# A nanobody against the UPF0125 protein FMZ60_06590

The binder covers a surface made mostly of loops, bordered by a short helix and part of a strand, on the UPF0125 protein FMZ60_06590 from Alcaligenaceae. All structures and outcomes here are predictions from a structural model, plausible but untested by experiment.

Target sequence: MRPSQGLIAVLVCHAPTDAPPWQQHLEVAAGTTAGQALAASDFAVRFPGRDPWQDGVGIHGNMVGPAQLLKADDRIEIYRSLVFDPMESRRRRAAHRQRKNPDRKP

Starting nanobody: QVQLQESGGGLVEAGGSLRLSCLGSGLFSSLYQFGWFRQAPGKEREFVASINATGSSTNYADSVKGRFTISRDNAKNTVYLQMSSLKPEDTAVYYCAGVDEGLELVWGQGTQVTVSS

A model of the two together, with the target as the first chain:
Amino acid sequence: MRPSQGLIAVLVCHAPTDAPPWQQHLEVAAGTTAGQALAASDFAVRFPGRDPWQDGVGIHGNMVGPAQLLKADDRIEIYRSLVFDPMESRRRRAAHRQRKNPDRKP
Amino acid sequence: QVQLQESGGGLVEAGGSLRLSCLGSGLFSSLYQFGWFRQAPGKEREFVASINATGSSTNYADSVKGRFTISRDNAKNTVYLQMSSLKPEDTAVYYCAGVDEGLELVWGQGTQVTVSS
């Protein structure tokens, strides 16, 4: 049995415009990607209907893709967008009566 | 207030090259990090390349490493994506994005790149 060996600690952060900042400490296996870490986090429960890879993710002041390998103590920052696109949310109006017809324009 | 506008897209044969430009206006100096994303028809937008504030650090998606180069010229308020050895799989609308120190994204309008076989 091997205690925590092969685990790294990372931090996921997001500061949305209209809500308090959120962060979550994770311990993940060495070799875990940023995409895997976000999938294991509470992000989807906390921010339903959001895909962080559509809005961008950064580590240490540079944007990364979901395949980015993580290192111990990485700080994964999920960007915010000032322009929420309610007009592209044609099918999502049950939770967001902001406009009609989802994805009415690409 | 910052606006980003891409240019340089078009139709090119496989194996060819294009250089995309992303021109910023307004408070361009408030943006620190820049990236290029692309979206093919029927697919989700995906990360392509990024460059930090000074240009000293860049990242690339595995699918474009060795073929694409991101660069920036802050005096001209412009970020570039030099694309070489283009493949039909690179066909997409390419978007420039900039990030301010508050981690807010600004998106460009997109430019179409079409690579014929």

Numbering runs sequentially along each chain, with no antibody scheme. The nanobody's CDR1 and CDR2 meet the target loop around G61, N62 and M63, while CDR3 lies along target E77, Y79 and R80. Its framework touches target M63 to G65 and the helix at Q54 and D55.

Every mutation is in the binder. Each trial is made from, and compared with, the best design so far, called the reference.

## CDR contacts with target M63 and Y79

Trial 1. Is this binder improved by Q33A? In CDR1, Q33 packs against target G61 and hydrogen-bonds to Y79 and the N62 backbone.

Result: It appears so, by a large predicted margin, and Q33A enters the reference. A33 only grazes target G61, N62 and M63, while binder Y32 now rests on G61. Glutamine may have crowded the loop, costing more than its hydrogen bonds repaid.

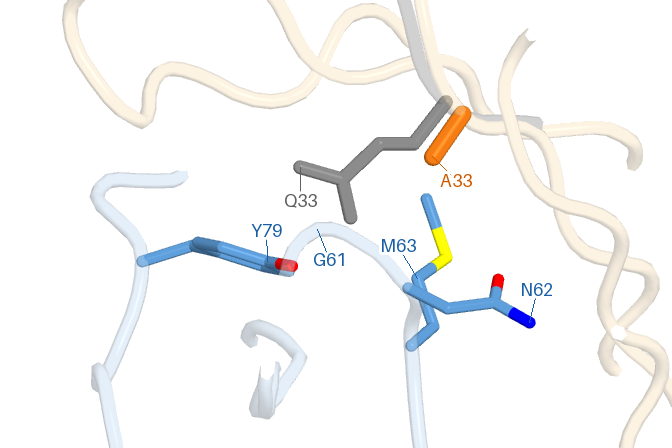
Q33A beside target G61, N62, M63 and Y79, with the old side chain gray, the new one orange and target residues blue. Throughout, dashed lines are the polar contacts of just the one model drawn; only those that persist from model to model count as bonds in the text.

Trial 2. Is the V99K and L103N variant worth synthesizing, judging by its predicted binding? In CDR3, V99 lies against target M63 and Y79. L103 touches E77 and Y79 and bonds to R80, backbone to backbone.

Result: No, it is predicted to bind far worse. Both new residues still reach Y79, and the backbone bond survives, but the M63 and E77 contacts go. Binder Y32, I51 and E104 also lose contacts. Polar side chains probably suit this largely nonpolar patch poorly, though neither mutation is tested alone.

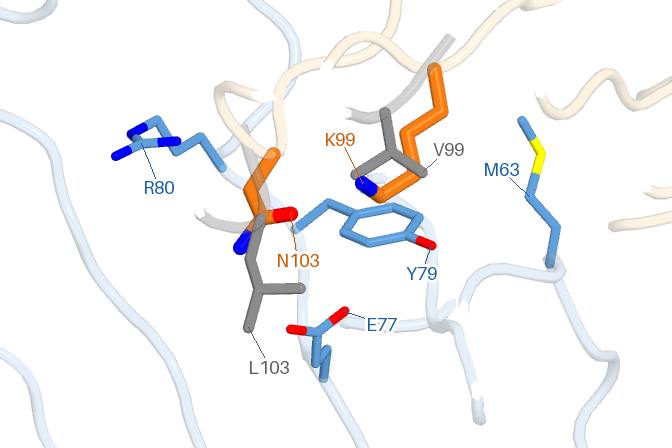
V99K and L103N with target M63, E77, Y79 and R80.

Trial 3. How do N59Y, G98R and L103V affect complex formation? N59 in CDR2 hydrogen-bonds to the backbone of target M63, G98 in CDR3 brushes M63, and L103 lies along E77, Y79 and R80.

Result: Complex formation is predicted to be strongly disfavoured, with no reliable binding position. Tyrosine and arginine may crowd M63, and valine has less reach than leucine, but their effects cannot be separated.

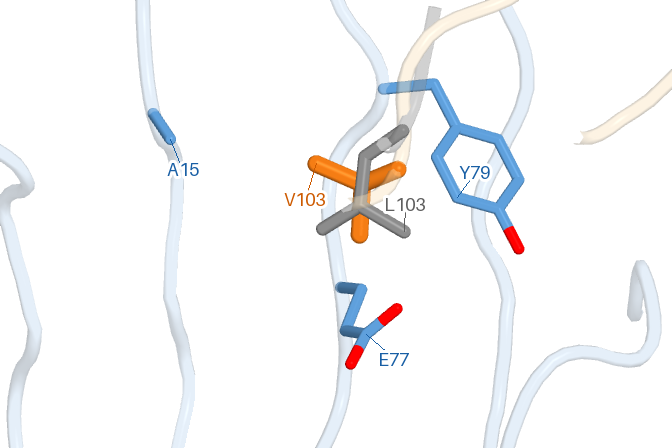
L103V with target A15, E77 and Y79.

## CDR2 and the target loop at N62

Trial 4. Is this predicted to be a worse binder than the reference after G35Y, I51Q and T58R? G35 in CDR1 lightly touches target M63. In CDR2, the I51 backbone hydrogen-bonds to N62, which T58 grazes.

Result: Yes, it is expected to bind far worse, and the model cannot place it dependably. A ring replacing glycine beside M63 could obstruct the fit, although either CDR2 mutation may contribute.

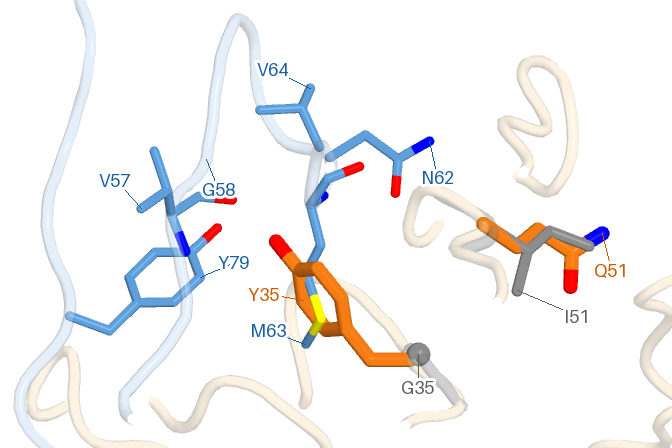
G35Y and I51Q, laid onto the earlier design's pose, with target V57, G58, N62, M63, V64 and Y79.

Trial 5. Is this binder improved by N52R? N52 in CDR2 rests against target N62.

Result: It appears not; predicted binding is about the same, and the reference stays. R52 reaches G61 as well as N62, while binder E104 stops packing against target R80. The longer side chain seems to fit without a net benefit.

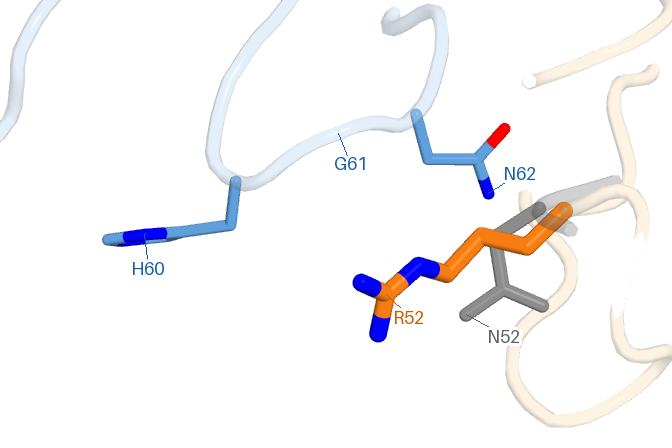
N52R with target H60, G61 and N62.

Trial 6. Is a variant with I51M, N52S and S57N worth making if the goal is higher predicted affinity? All three CDR2 residues meet target N62: I51 bonds through its backbone, N52 packs against it, and S57 bonds through both backbone and side chain.

Result: No, predicted binding is far worse, and no convincing complex emerges. Changing so much around N62 plausibly disrupts its hydrogen-bond network.

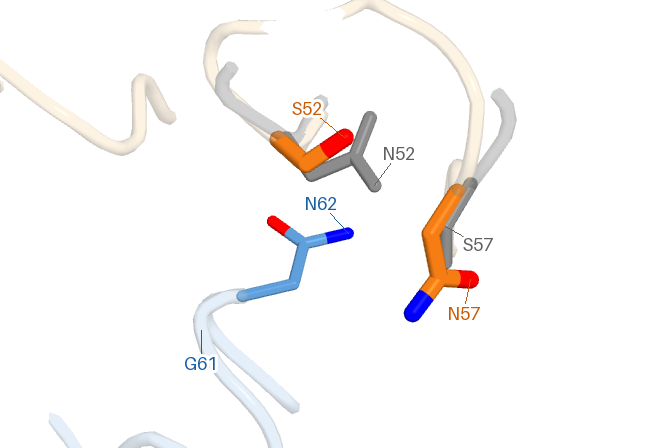
N52S and S57N, laid onto the earlier design's pose, with target G61 and N62.

Trial 7. What does N59D do to complex formation? N59 hydrogen-bonds to the backbone of target M63.

Result: Complex formation is predicted to be strongly disfavoured. D59 bonds to the G65 backbone instead. Binder E44 gains a bond to target Q54, but R45 loses its backbone bond there, and S50 and I51 lose their bonds to N62. Aspartate has a similar shape to asparagine but cannot ordinarily donate a hydrogen bond, which probably unsettles the pairing with this loop.

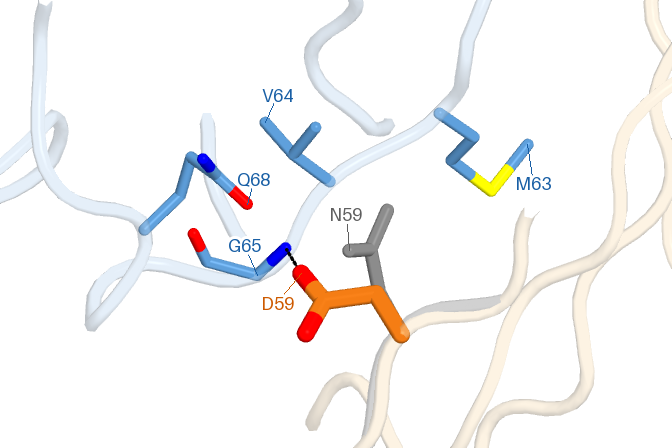
N59D, with the old binder laid onto the new pose, near target M63, V64, G65 and Q68.

## The rim of the interface and the area around target M63

Trial 8. Is this expected to be a worse binder than the reference after S56D and D100T? Neither S56 in CDR2 nor D100 in CDR3 has a lasting target contact.

Result: No, it is predicted to bind better, and both mutations join Q33A in the reference. Neither new residue holds a target contact. Binder E104 even loses its salt bridge to target R80, and L105 its backbone bond to R80. The contacts do not explain the gain.

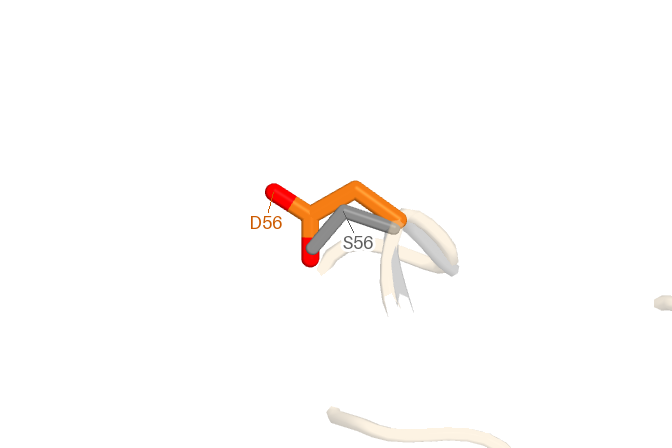
S56D, with no target residue near enough to be drawn.

Trial 9. Is this new reference improved by N52R? N52 still rests against target N62.

Result: It appears not; predicted binding worsens. R52 again touches G61 and N62. Binder L105 regains its backbone bond to target R80 but leaves D55, and W107 bonds to S81. Since the same mutation is neutral in trial 5, its effect seems to depend on the surrounding sequence.

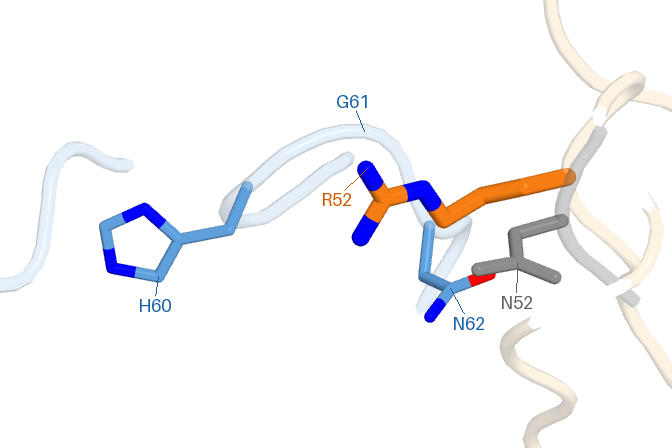
N52R beside target H60, G61 and N62.

Trial 10. Is the G98V and L103Y variant worth synthesizing, going by its predicted affinity? G98 grazes target M63, while L103 lies against E77 and Y79 and bonds to the R80 backbone.

Result: No, it is expected to bind worse. V98 still only grazes M63. Y103 keeps leucine's contacts and adds a hydrogen bond to target R75, while binder L105 and W107 change contacts as in trial 9. Added bulk may strain CDR3, but the contacts reveal no clear cause.

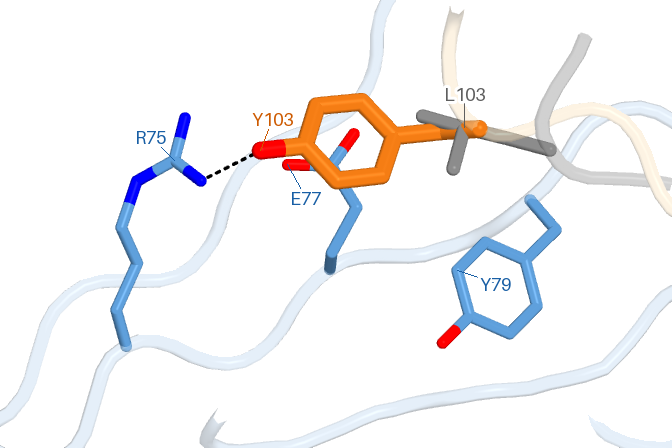
L103Y with target R75, E77 and Y79.

Trial 11. What is the effect of G35W on complex formation? G35 makes only slight contact with target M63.

Result: Complex formation is predicted to be strongly disfavoured, with no trustworthy placement of the binder. This single mutation echoes the tyrosine in trial 4. Glycine's lack of a side chain probably leaves room that M63 needs.

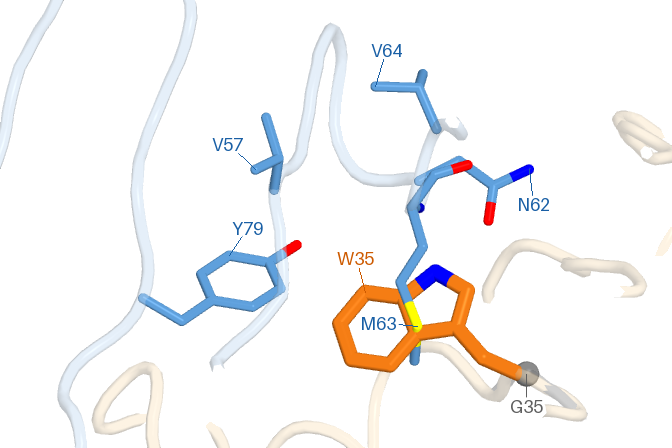
G35W, laid onto the earlier design's pose, with target V57, N62, M63, V64 and Y79.

## The target loops at G61 and R80

Trial 12. Is this predicted to be a worse binder than the reference after S30T, Y32F and N52R? In CDR1, S30 has no steady target contact and Y32 rests on target G61. N52 lies against N62.

Result: No, it is predicted to bind better, and all three mutations enter the reference. T30 makes no steady contact, F32 stays on G61, and R52 touches N62 and now bonds to the H60 backbone. Arginine alone does not help in trials 5 and 9, so the CDR1 mutations may let it find this bond, or may help in their own right.

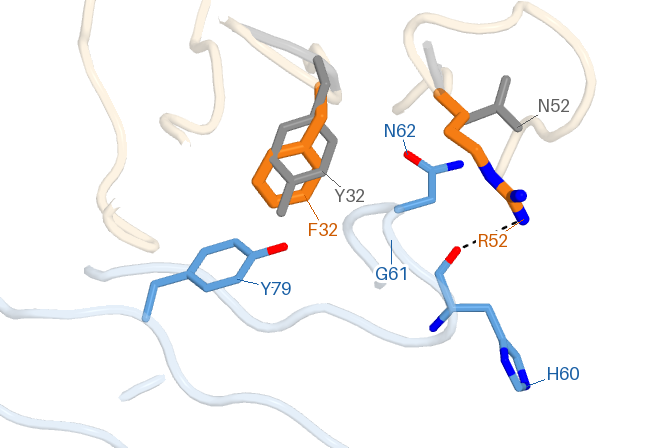
Y32F and N52R with target H60, G61, N62 and Y79.

Trial 13. Is this binder improved by E104Y? E104 in CDR3 now packs only against target L82.

Result: It appears not; predicted binding hardly changes, and the reference stays. Y104 lies against R80 as well as L82. This position seems to accept either an acid or an aromatic ring.

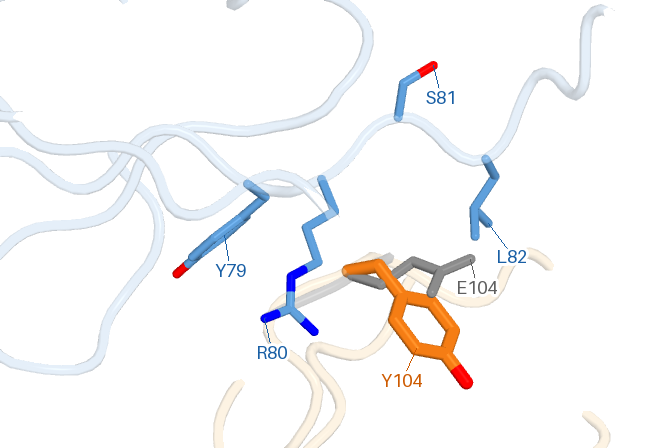
E104Y with target Y79, R80, S81 and L82.

Trial 14. Is a variant with S50A, N59G and A97M worth making, judging by its predicted binding? In CDR2, S50 packs against target M63 and hydrogen-bonds to N62, and both S50 and N59 bond to the M63 backbone. A97 in CDR3 brushes M63.

Result: No, it is predicted to bind far worse and finds no dependable position. Alanine and glycine lack the side-chain groups that bond to this loop, and methionine may crowd M63. Any of these could be responsible.

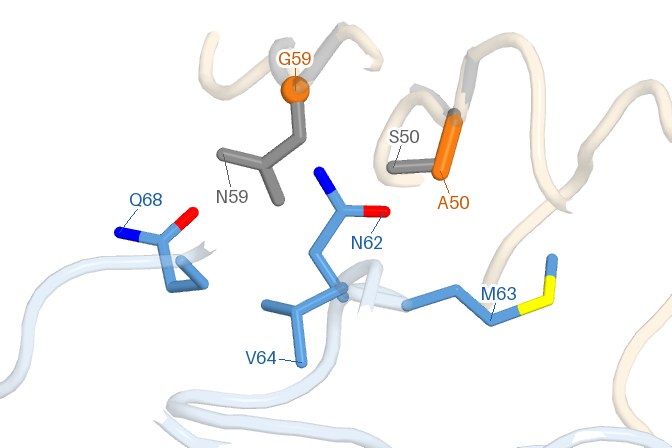
S50A and N59G, laid onto the earlier design's pose, with target N62, M63, V64 and Q68.

Trial 15. How do F32Y and S57T affect complex formation? F32 rests on target G61, and S57 bonds to N62 through both backbone and side chain.

Result: Complex formation is predicted to be strongly disfavoured. Y32 still touches G61, but T57 keeps only the backbone bond to N62. Threonine's methyl group may turn its hydroxyl away. Tyrosine could also contribute, since it accompanies R52 in the variant predicted to be weaker in trial 9.

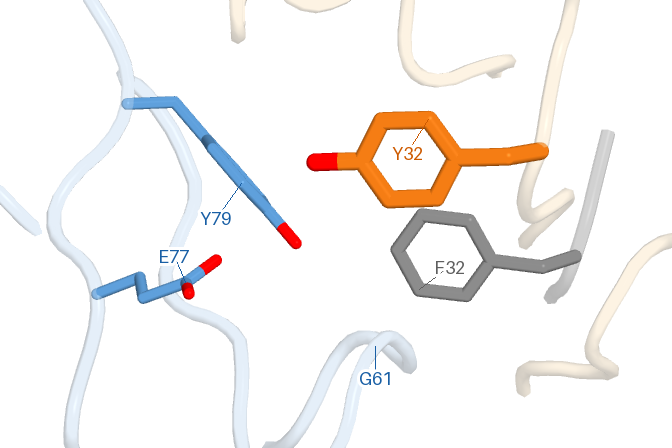
F32Y with target G61, E77 and Y79.

Trial 16. Is this expected to be a worse binder than the reference after A33F, S50W and L103Y? A33 grazes target G61 to M63, S50 bonds to N62 and M63, and L103 lies along E77, Y79 and R80.

Result: Yes, predicted binding is far worse, with no reliable complex. Y103 still allows a complex in trial 10, so the large rings at 33 and 50, facing the target loop, are the likelier obstacles.

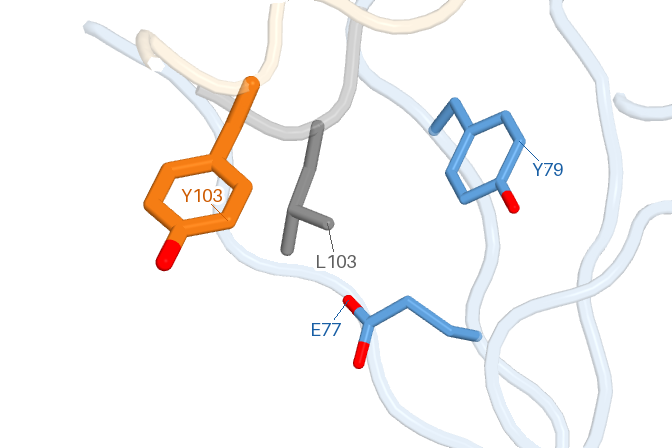
L103Y, laid onto the earlier design's pose, with target E77 and Y79.

## The whole interface

The best design comes from trial 12 and carries S30T, Y32F, Q33A, N52R, S56D and D100T. It is predicted to bind far better than the starting nanobody, with a well-defined modelled interface.

Final sequence: QVQLQESGGGLVEAGGSLRLSCLGSGLFSTLFAFGWFRQAPGKEREFVASIRATGDSTNYADSVKGRFTISRDNAKNTVYLQMSSLKPEDTAVYYCAGVTEGLELVWGQGTQVTVSS

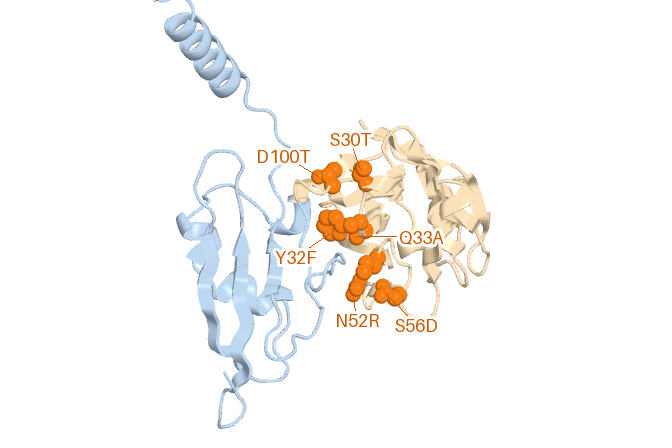
The final complex, with the target pale blue, the binder pale orange and side chains that differ from the start as orange spheres.

The predictions favour a binder that leaves room for the target's G61 to M63 loop and satisfies its polar groups. That means alanine at binder position 33, glycine at 35, small hydroxyls at S50 and S57, and a hydrogen-bond donor at N59. F32 on target G61 and R52 at the H60 backbone are favoured as a set with T30. D56 and T100 help as a pair, for reasons the contacts leave unclear.

Around that loop, binder F37, F47, V99, L103 and L105 supply nonpolar cover for target M63 and Y79. The backbones of binder G102 and L103 hold target R80, and binder R45 holds Q54. Position 104 appears tolerant, and its salt bridge dispensable.

The predictions argue against bulky side chains facing target M63, an acid at binder position 59, and polar replacements at 99 and 103 together. Extra contacts alone are a poor guide: the clearest gain from a single mutation comes from shortening a side chain.